# Editing a nanobody against a bacterial plasmid stabilization protein

The target is a bacterial plasmid stabilization protein: MDKVAKALKKFSAGEQSKIKKLLIRLKTGVLKDLDLKKLKGYDDIFRVRKGKIRILYKVNENNEIYILAIERRSDNIYNLK

The starting nanobody, numbered sequentially along its chain like the target: EVQLVESGGGVVQPGGSLRLSCAASGFTFSRYFMYWYRQAAGIERELIATISPNGYTYYVDSVKGRFTISRDNSENTMYLQMNSLRAEDTGLYYCARAEINSPDPDYWGQGTLVTVSS

In silico complex, binder last:
């Protein structure tokens, strides 16, 4: 949660609103028309894109979603540890 | 084999209530996103509510505040409590299942008919 809150601060209010709506869609399974892909080299990490915004997230054994990163496309988005 | 069986549909007056059930079998119910869709005559099915494996819910605006989706993982059953029913809620109601991160359901029930008329 702190990581998500920090990531949002670098975005405008309009971008923050779009990101929050996208996060709700991910958590509730409303995925129609979203650009979703599994991240290469990982079994349980995915990314979703919408416009300039890219979100990386993990799905655990219980199908719970954890947000790993929220970035613009030009950012260093694939620096996962 | 995966099966989804809806029940609880019927005829009700405007303002009335119904509770729909979706009995699931042939898969590990607790691991799947579950969905309610409805279809009025002559139109395509429309999503009305979702529930995640861990209980997060979503509703389209037309049913928000009137409908409640829930699940009982120990009974492999999903429910839709429909209150304050309106004529425009008339239609076939389908339950559906989707894999995590899948934009489209992969299995559907047969549908249960809800008719709201005075």

All structures and binding changes here are computed predictions, with nothing measured in the lab.

## The loops around target residues 28 to 36

The first design combines Y35Q and P103W. Binder Y35 rests on target G29 and hydrogen-bonds to its backbone, while P103, in CDR3, lies against target L31. Under this variant, interaction with the target is predicted to be strongly disfavoured. No reliable binding pose emerges, so the fault could lie with the lost tyrosine, the bulky tryptophan or both.

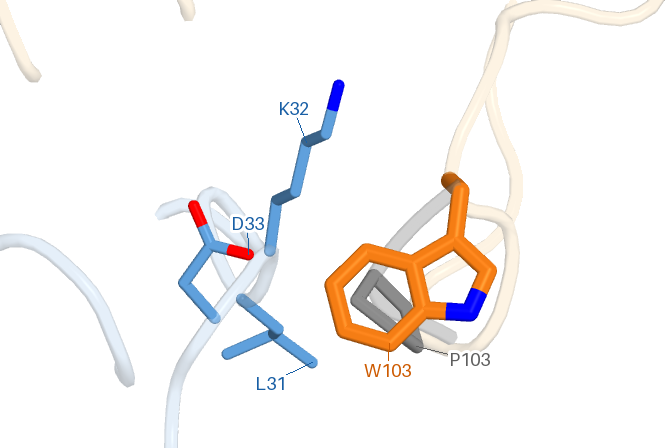
P103W beside target L31, K32 and D33, with the old side chain gray, the new one orange and target residues blue. Only one of the repeated predictions is pictured each time, with dashes for its possible hydrogen bonds; the text goes by what most predictions agree on, which may be fewer bonds.

Back on the starting sequence, T50A and N54Q change CDR2. T50 hydrogen-bonds to the backbone of target T28, and N54 just grazes target E64. The thing to know about this pair is that it greatly strengthens the predicted interaction. A50 only brushes target T28 and V30, but Q54 lies against target E64 and bonds to the N62 backbone. Glutamine's extra reach may help, though the alanine could contribute too. Both edits are kept.

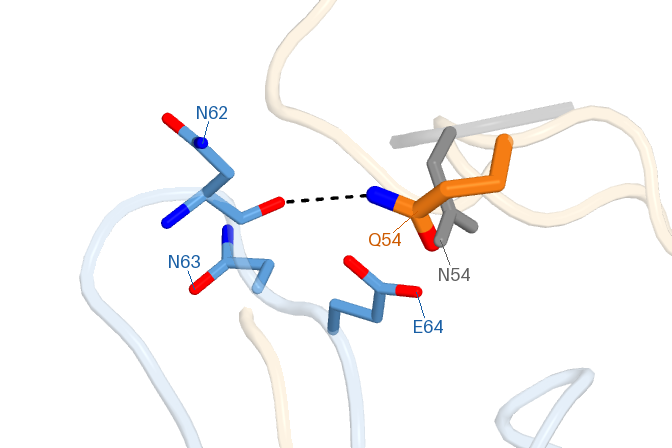
N54Q with target N62, N63 and E64.

Next, P103Y replaces the proline resting on target L31. If this edit is made, modelled binding is likely to be better. Y103 keeps that contact and hydrogen-bonds to the backbone of target L34 and L36. Elsewhere, binder Y56 and Y58 pick up target K27 and I24 respectively, while Q54 loses its backbone bond. An aromatic ring plausibly covers this leucine-rich patch better than proline does. Y103 joins the best design so far.

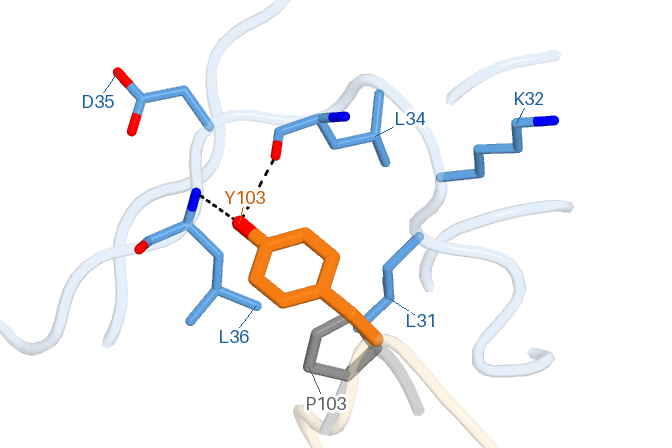
P103Y with target L31, L34 and L36.

F33Y adds a hydroxyl to the CDR1 ring that sits on target T28 and G29. Per the model, it probably lowers affinity for the target. Y33 keeps both contacts and even gains a hydrogen bond to the backbone of target N63, so the contacts do not explain the loss. Perhaps taking the hydroxyl out of water costs more than the bond repays. F33 stays.

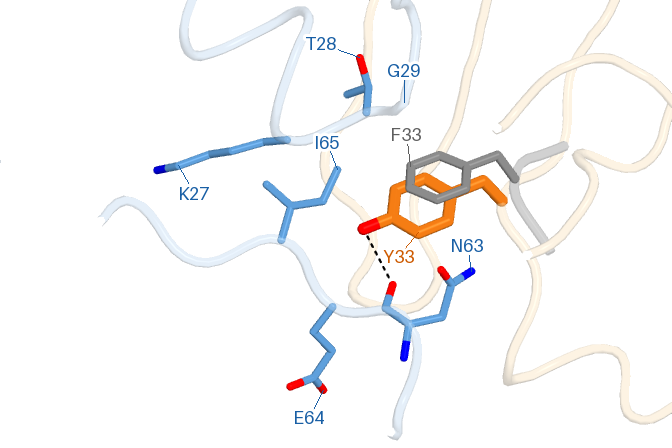
F33Y with target T28, G29 and N63.

Y103T swaps out the tyrosine that covers target L31 and bonds to the L34 and L36 backbone. As far as predicted binding goes, it is detrimental. T103 still touches target L31 but makes neither bond, and binder N101 loses touch with target L36. Threonine is probably too small to stand in for the ring, and Y103 is retained.

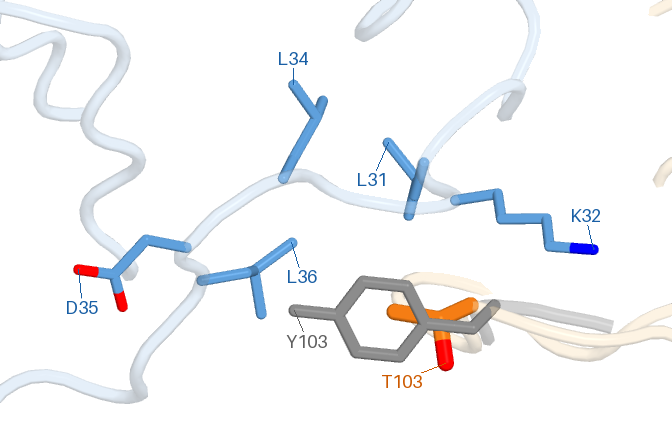
Y103T with target L31, L34 and L36.

## CDR3 and the target's strands

N101G and Y103V come together. N101 lies against target L36, F46 and Y57, hydrogen-bonding to the last, while Y103 holds target L31 and the nearby backbone. The forecast for this binder is that it binds the target much worse. G101 merely skims target L31, and V103 shifts to target K32. Shrinking both side chains likely strips CDR3 of much of its grip, and neither edit is kept.

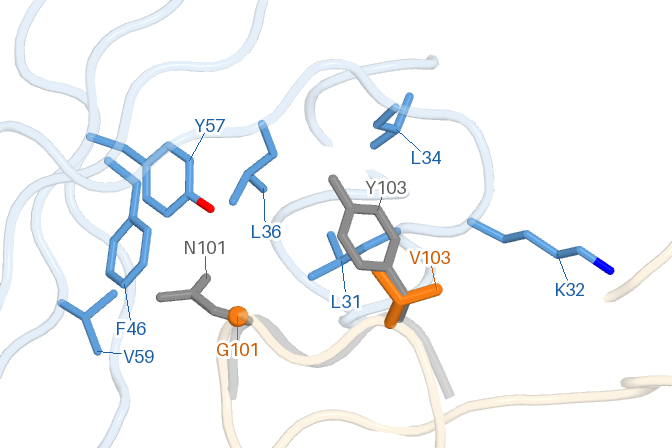
Y103V and N101G with target L31, K32, L36, F46 and Y57.

The next design carries A50T, A98P and I100R. A50 lightly touches target T28 and V30, A98 has no consistent partner, and I100 nestles against target V59, N63 and I65. Under these edits, interaction is expected to be heavily disfavoured, and the model cannot place the binder with confidence. A charged arginine may suit that largely greasy patch poorly, or proline may distort CDR3. All three are dropped.

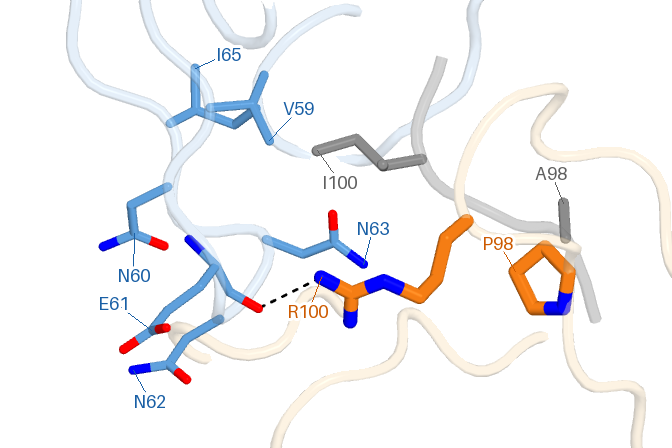
I100R and A98P with target V59, N63 and I65.

F33Y returns, now with D104E. F33 covers target T28 and G29, whereas D104 makes no lasting contact. What matters about this combination is that it sharply weakens the modelled interaction. Y33 again bonds to the backbone of target N63, and E104 finds no partner. New hydrogen bonds appear elsewhere, but binder Y35 stops packing against target G29 and I100 lets go of target V59 and I65. This suggests that added polar contacts cannot replace the lost packing. The pair is discarded.

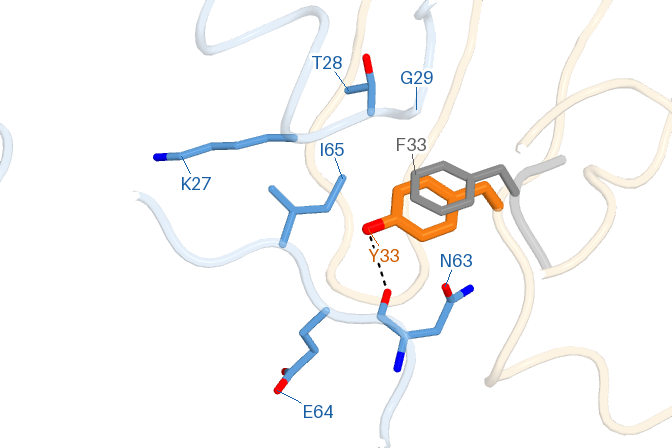
F33Y with target T28, G29, N63 and I65.

Q54Y, N101V and S102M span two loops. Q54 leans on target E64, N101 engages target L36, F46 and Y57, and S102 grazes target G29 and L31. If these edits are made, binding is predicted to be far poorer. Y54 adds contact with target N62, including a backbone bond, but V101 retains only target F46, and M102 hardly reaches target L31. Binder Y103 also loses its bond to target L34. The missing asparagine is a plausible cause, though not an isolated one. The best design so far stands.

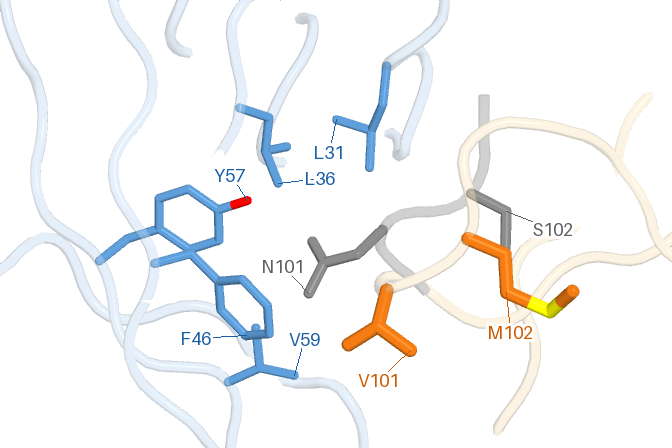
N101V and S102M with target L31, L36, F46 and Y57.

## CDR1, CDR2 and the target's helix

R31K, S52G and S102A each trim a side chain. R31 hydrogen-bonds to the backbone of target E61 and, through its own backbone, to target N63. S52 brushes target K27 and T28, and S102 brushes target G29 and L31. Per the model, the trio probably boosts affinity. K31 rests on target N62 and keeps the N63 bond, while G52 and A102 remain marginal contacts. Binder F33 now touches target K27, Y56 hydrogen-bonds to that same lysine, and P53 meets target N63. Smaller residues may let their neighbours settle closer. All three edits are carried forward.

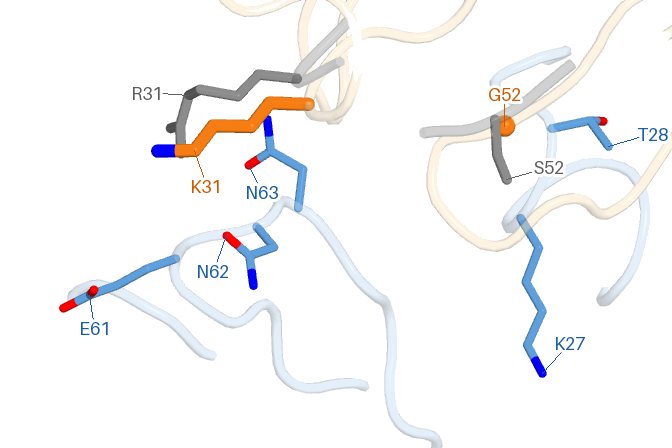
R31K and S52G with target K27, T28, E61, N62 and N63.

S30G and F33D both alter CDR1, where S30 skims target N62 and F33 spreads over target K27, T28 and G29. As far as computed binding goes, they are severely detrimental, leaving no dependable pose. Putting a small, charged side chain where a ring covered the end of the helix is the likelier problem, although glycine may also loosen the loop. Neither is adopted.

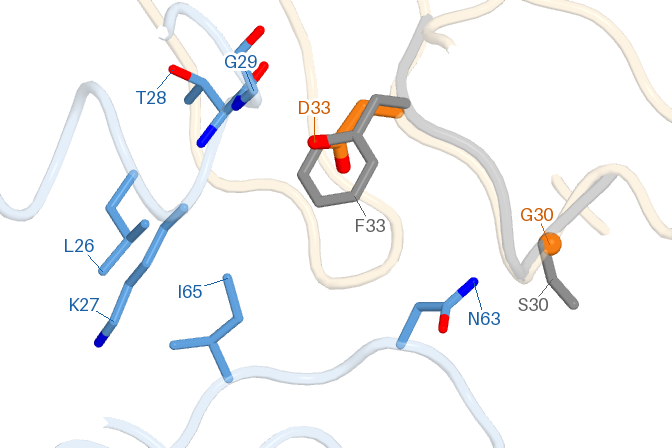
F33D and S30G, overlaid on the earlier design's pose, with target K27, T28, G29 and N63.

Y58K is paired with A102G. Y58 lies across target I24, R25, T28 and V30, while A102 only grazes target G29 and L31. The prediction for this binder is that it binds the target far worse. With no trustworthy pose, the reason is a guess: lysine lacks tyrosine's broad face for covering the helix, and glycine may make CDR3 too flexible. Both are set aside.

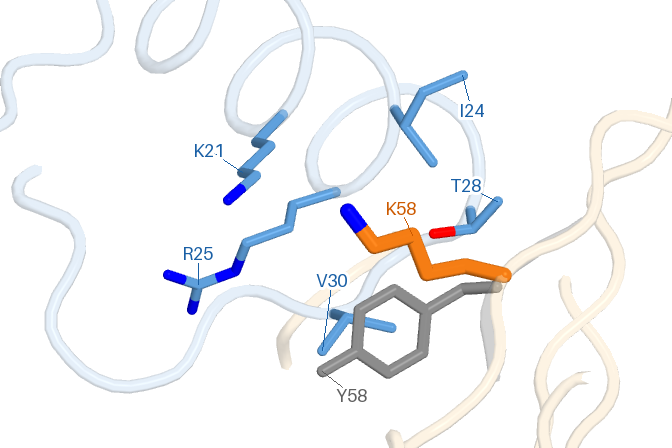
Y58K, overlaid on the earlier design's pose, with target I24, R25, T28 and V30.

## Around the target's N62 loop

K31R and N101L follow. K31 touches target N62 and makes its backbone bond to N63, and N101 sits against target L36, F46 and Y57. Under this variant, interaction is predicted to be disfavoured. R31 preserves the lysine's contacts, but L101 touches only target F46, and binder Y103 loses its bond to target L36. That points towards the leucine, which is close to asparagine in size but cannot hydrogen-bond to target Y57. K31 and N101 stay.

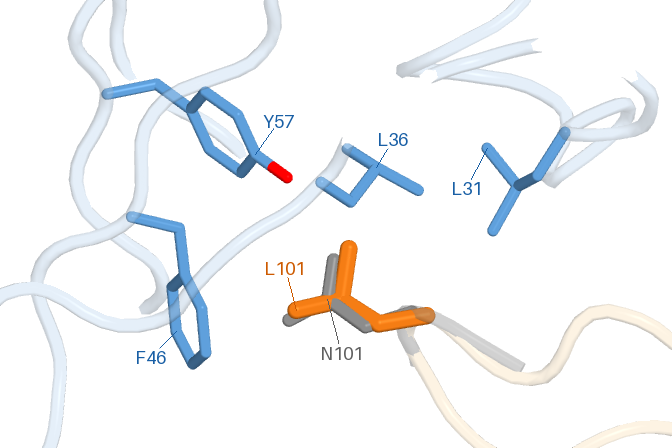
N101L with target L36, F46 and Y57.

Another design joins K31R to Q54N and A102I. K31 contacts target N62 and N63, and A102 skims target G29 and L31. Q54 by now lies on target E64 and I65, bonding to the latter's backbone. The thing to know here is that the modelled interaction weakens greatly. R31 gains a bond to target N62, but N54 scarcely reaches target E64 and I102 has no stable contact. Binder P53, Y58 and N101 each lose some packing. Less reach at position 54 or more bulk at 102 could be responsible. None is kept.

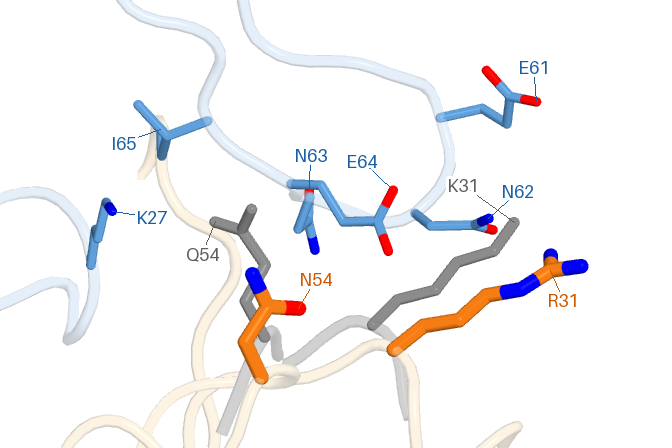
K31R and Q54N with target N62, N63, E64 and I65.

K31D reverses the charge of the residue that rests on target N62 and bonds to N63. If it is made, binding is expected to be poorer. D31 keeps the bond, which uses its backbone, but loses the contact with target N62. Aspartate may be too short, and nearby target E61 may repel it. The lysine remains.

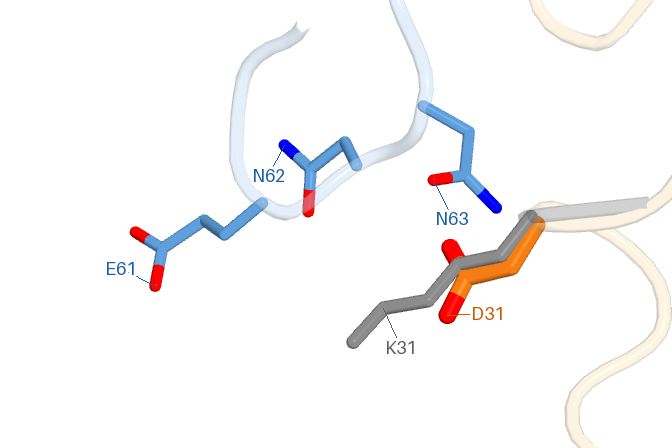
K31D with target E61, N62 and N63.

## The tyrosines on target L31 and the helix

Y103F removes the hydroxyl from a residue that covers target L31 and L36 and bonds to the L34 and L36 backbone. Per the model, it probably leaves affinity about the same. F103 keeps only the contact with target L31. Since threonine fared worse here, the ring seems to matter more than the hydrogen bonds. The best design so far keeps Y103.

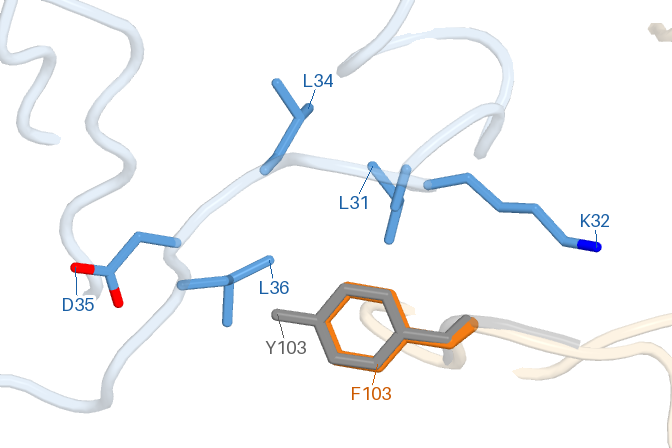
Y103F with target L31, L34 and L36.

Y58L and N101I change separate patches. Y58 covers target I24, R25, T28 and V30, and N101 meets target L36, F46 and Y57. As far as predicted binding goes, the pair is detrimental. L58 reaches all the tyrosine's partners, whereas I101 retains only target F46. Position 101 is again the likelier culprit, though a cost from losing the ring cannot be excluded. Neither edit is retained.

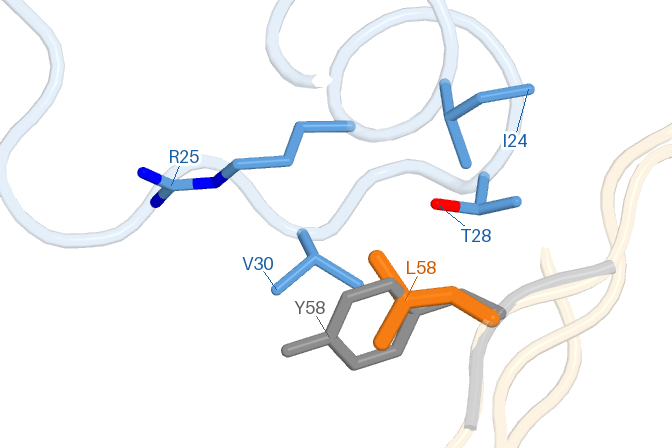
Y58L with target I24, R25, T28 and V30.

## The whole interface

The best design overall carries R31K, T50A, S52G, N54Q, S102A and P103Y. Its interface is modelled with confidence, and it is predicted to bind far better than the starting nanobody.

Its sequence: EVQLVESGGGVVQPGGSLRLSCAASGFTFSKYFMYWYRQAAGIERELIAAIGPQGYTYYVDSVKGRFTISRDNSENTMYLQMNSLRAEDTGLYYCARAEINAYDPDYWGQGTLVTVSS

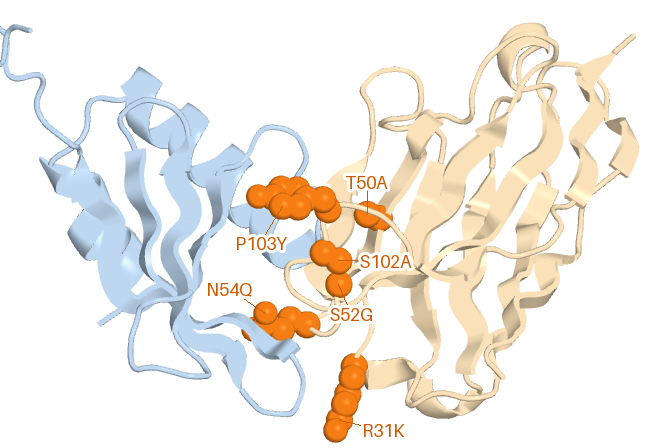
The final complex, with the target pale blue, the binder pale orange and side chains that differ from the start as orange spheres.

The predictions favour aromatic rings along the target's helix and the loop after it: binder Y56 and Y58 on the helix, F33 and Y35 around target G29, and tyrosine or phenylalanine at 103 against target L31. Single edits support the choices at 33 and 103, while the others rest on contacts or combined edits. Framework L47 adds a hydrophobic contact with target V30.

On the target's strands, the favoured binder has hydrophobic I100 against target V59 and I65, polar N101 bonding to target Y57, and Q54 reaching target E64 and I65. Lysine suits binder position 31, and small residues at 50, 52 and 102 accompany the predicted gains, though none is tested alone.

The predictions argue against aspartate at binder position 31, tyrosine at 33 and threonine at 103. Every design that replaces N101 also fares worse, always alongside other edits. Above all, they favour preserving close packing over trading it for extra hydrogen bonds.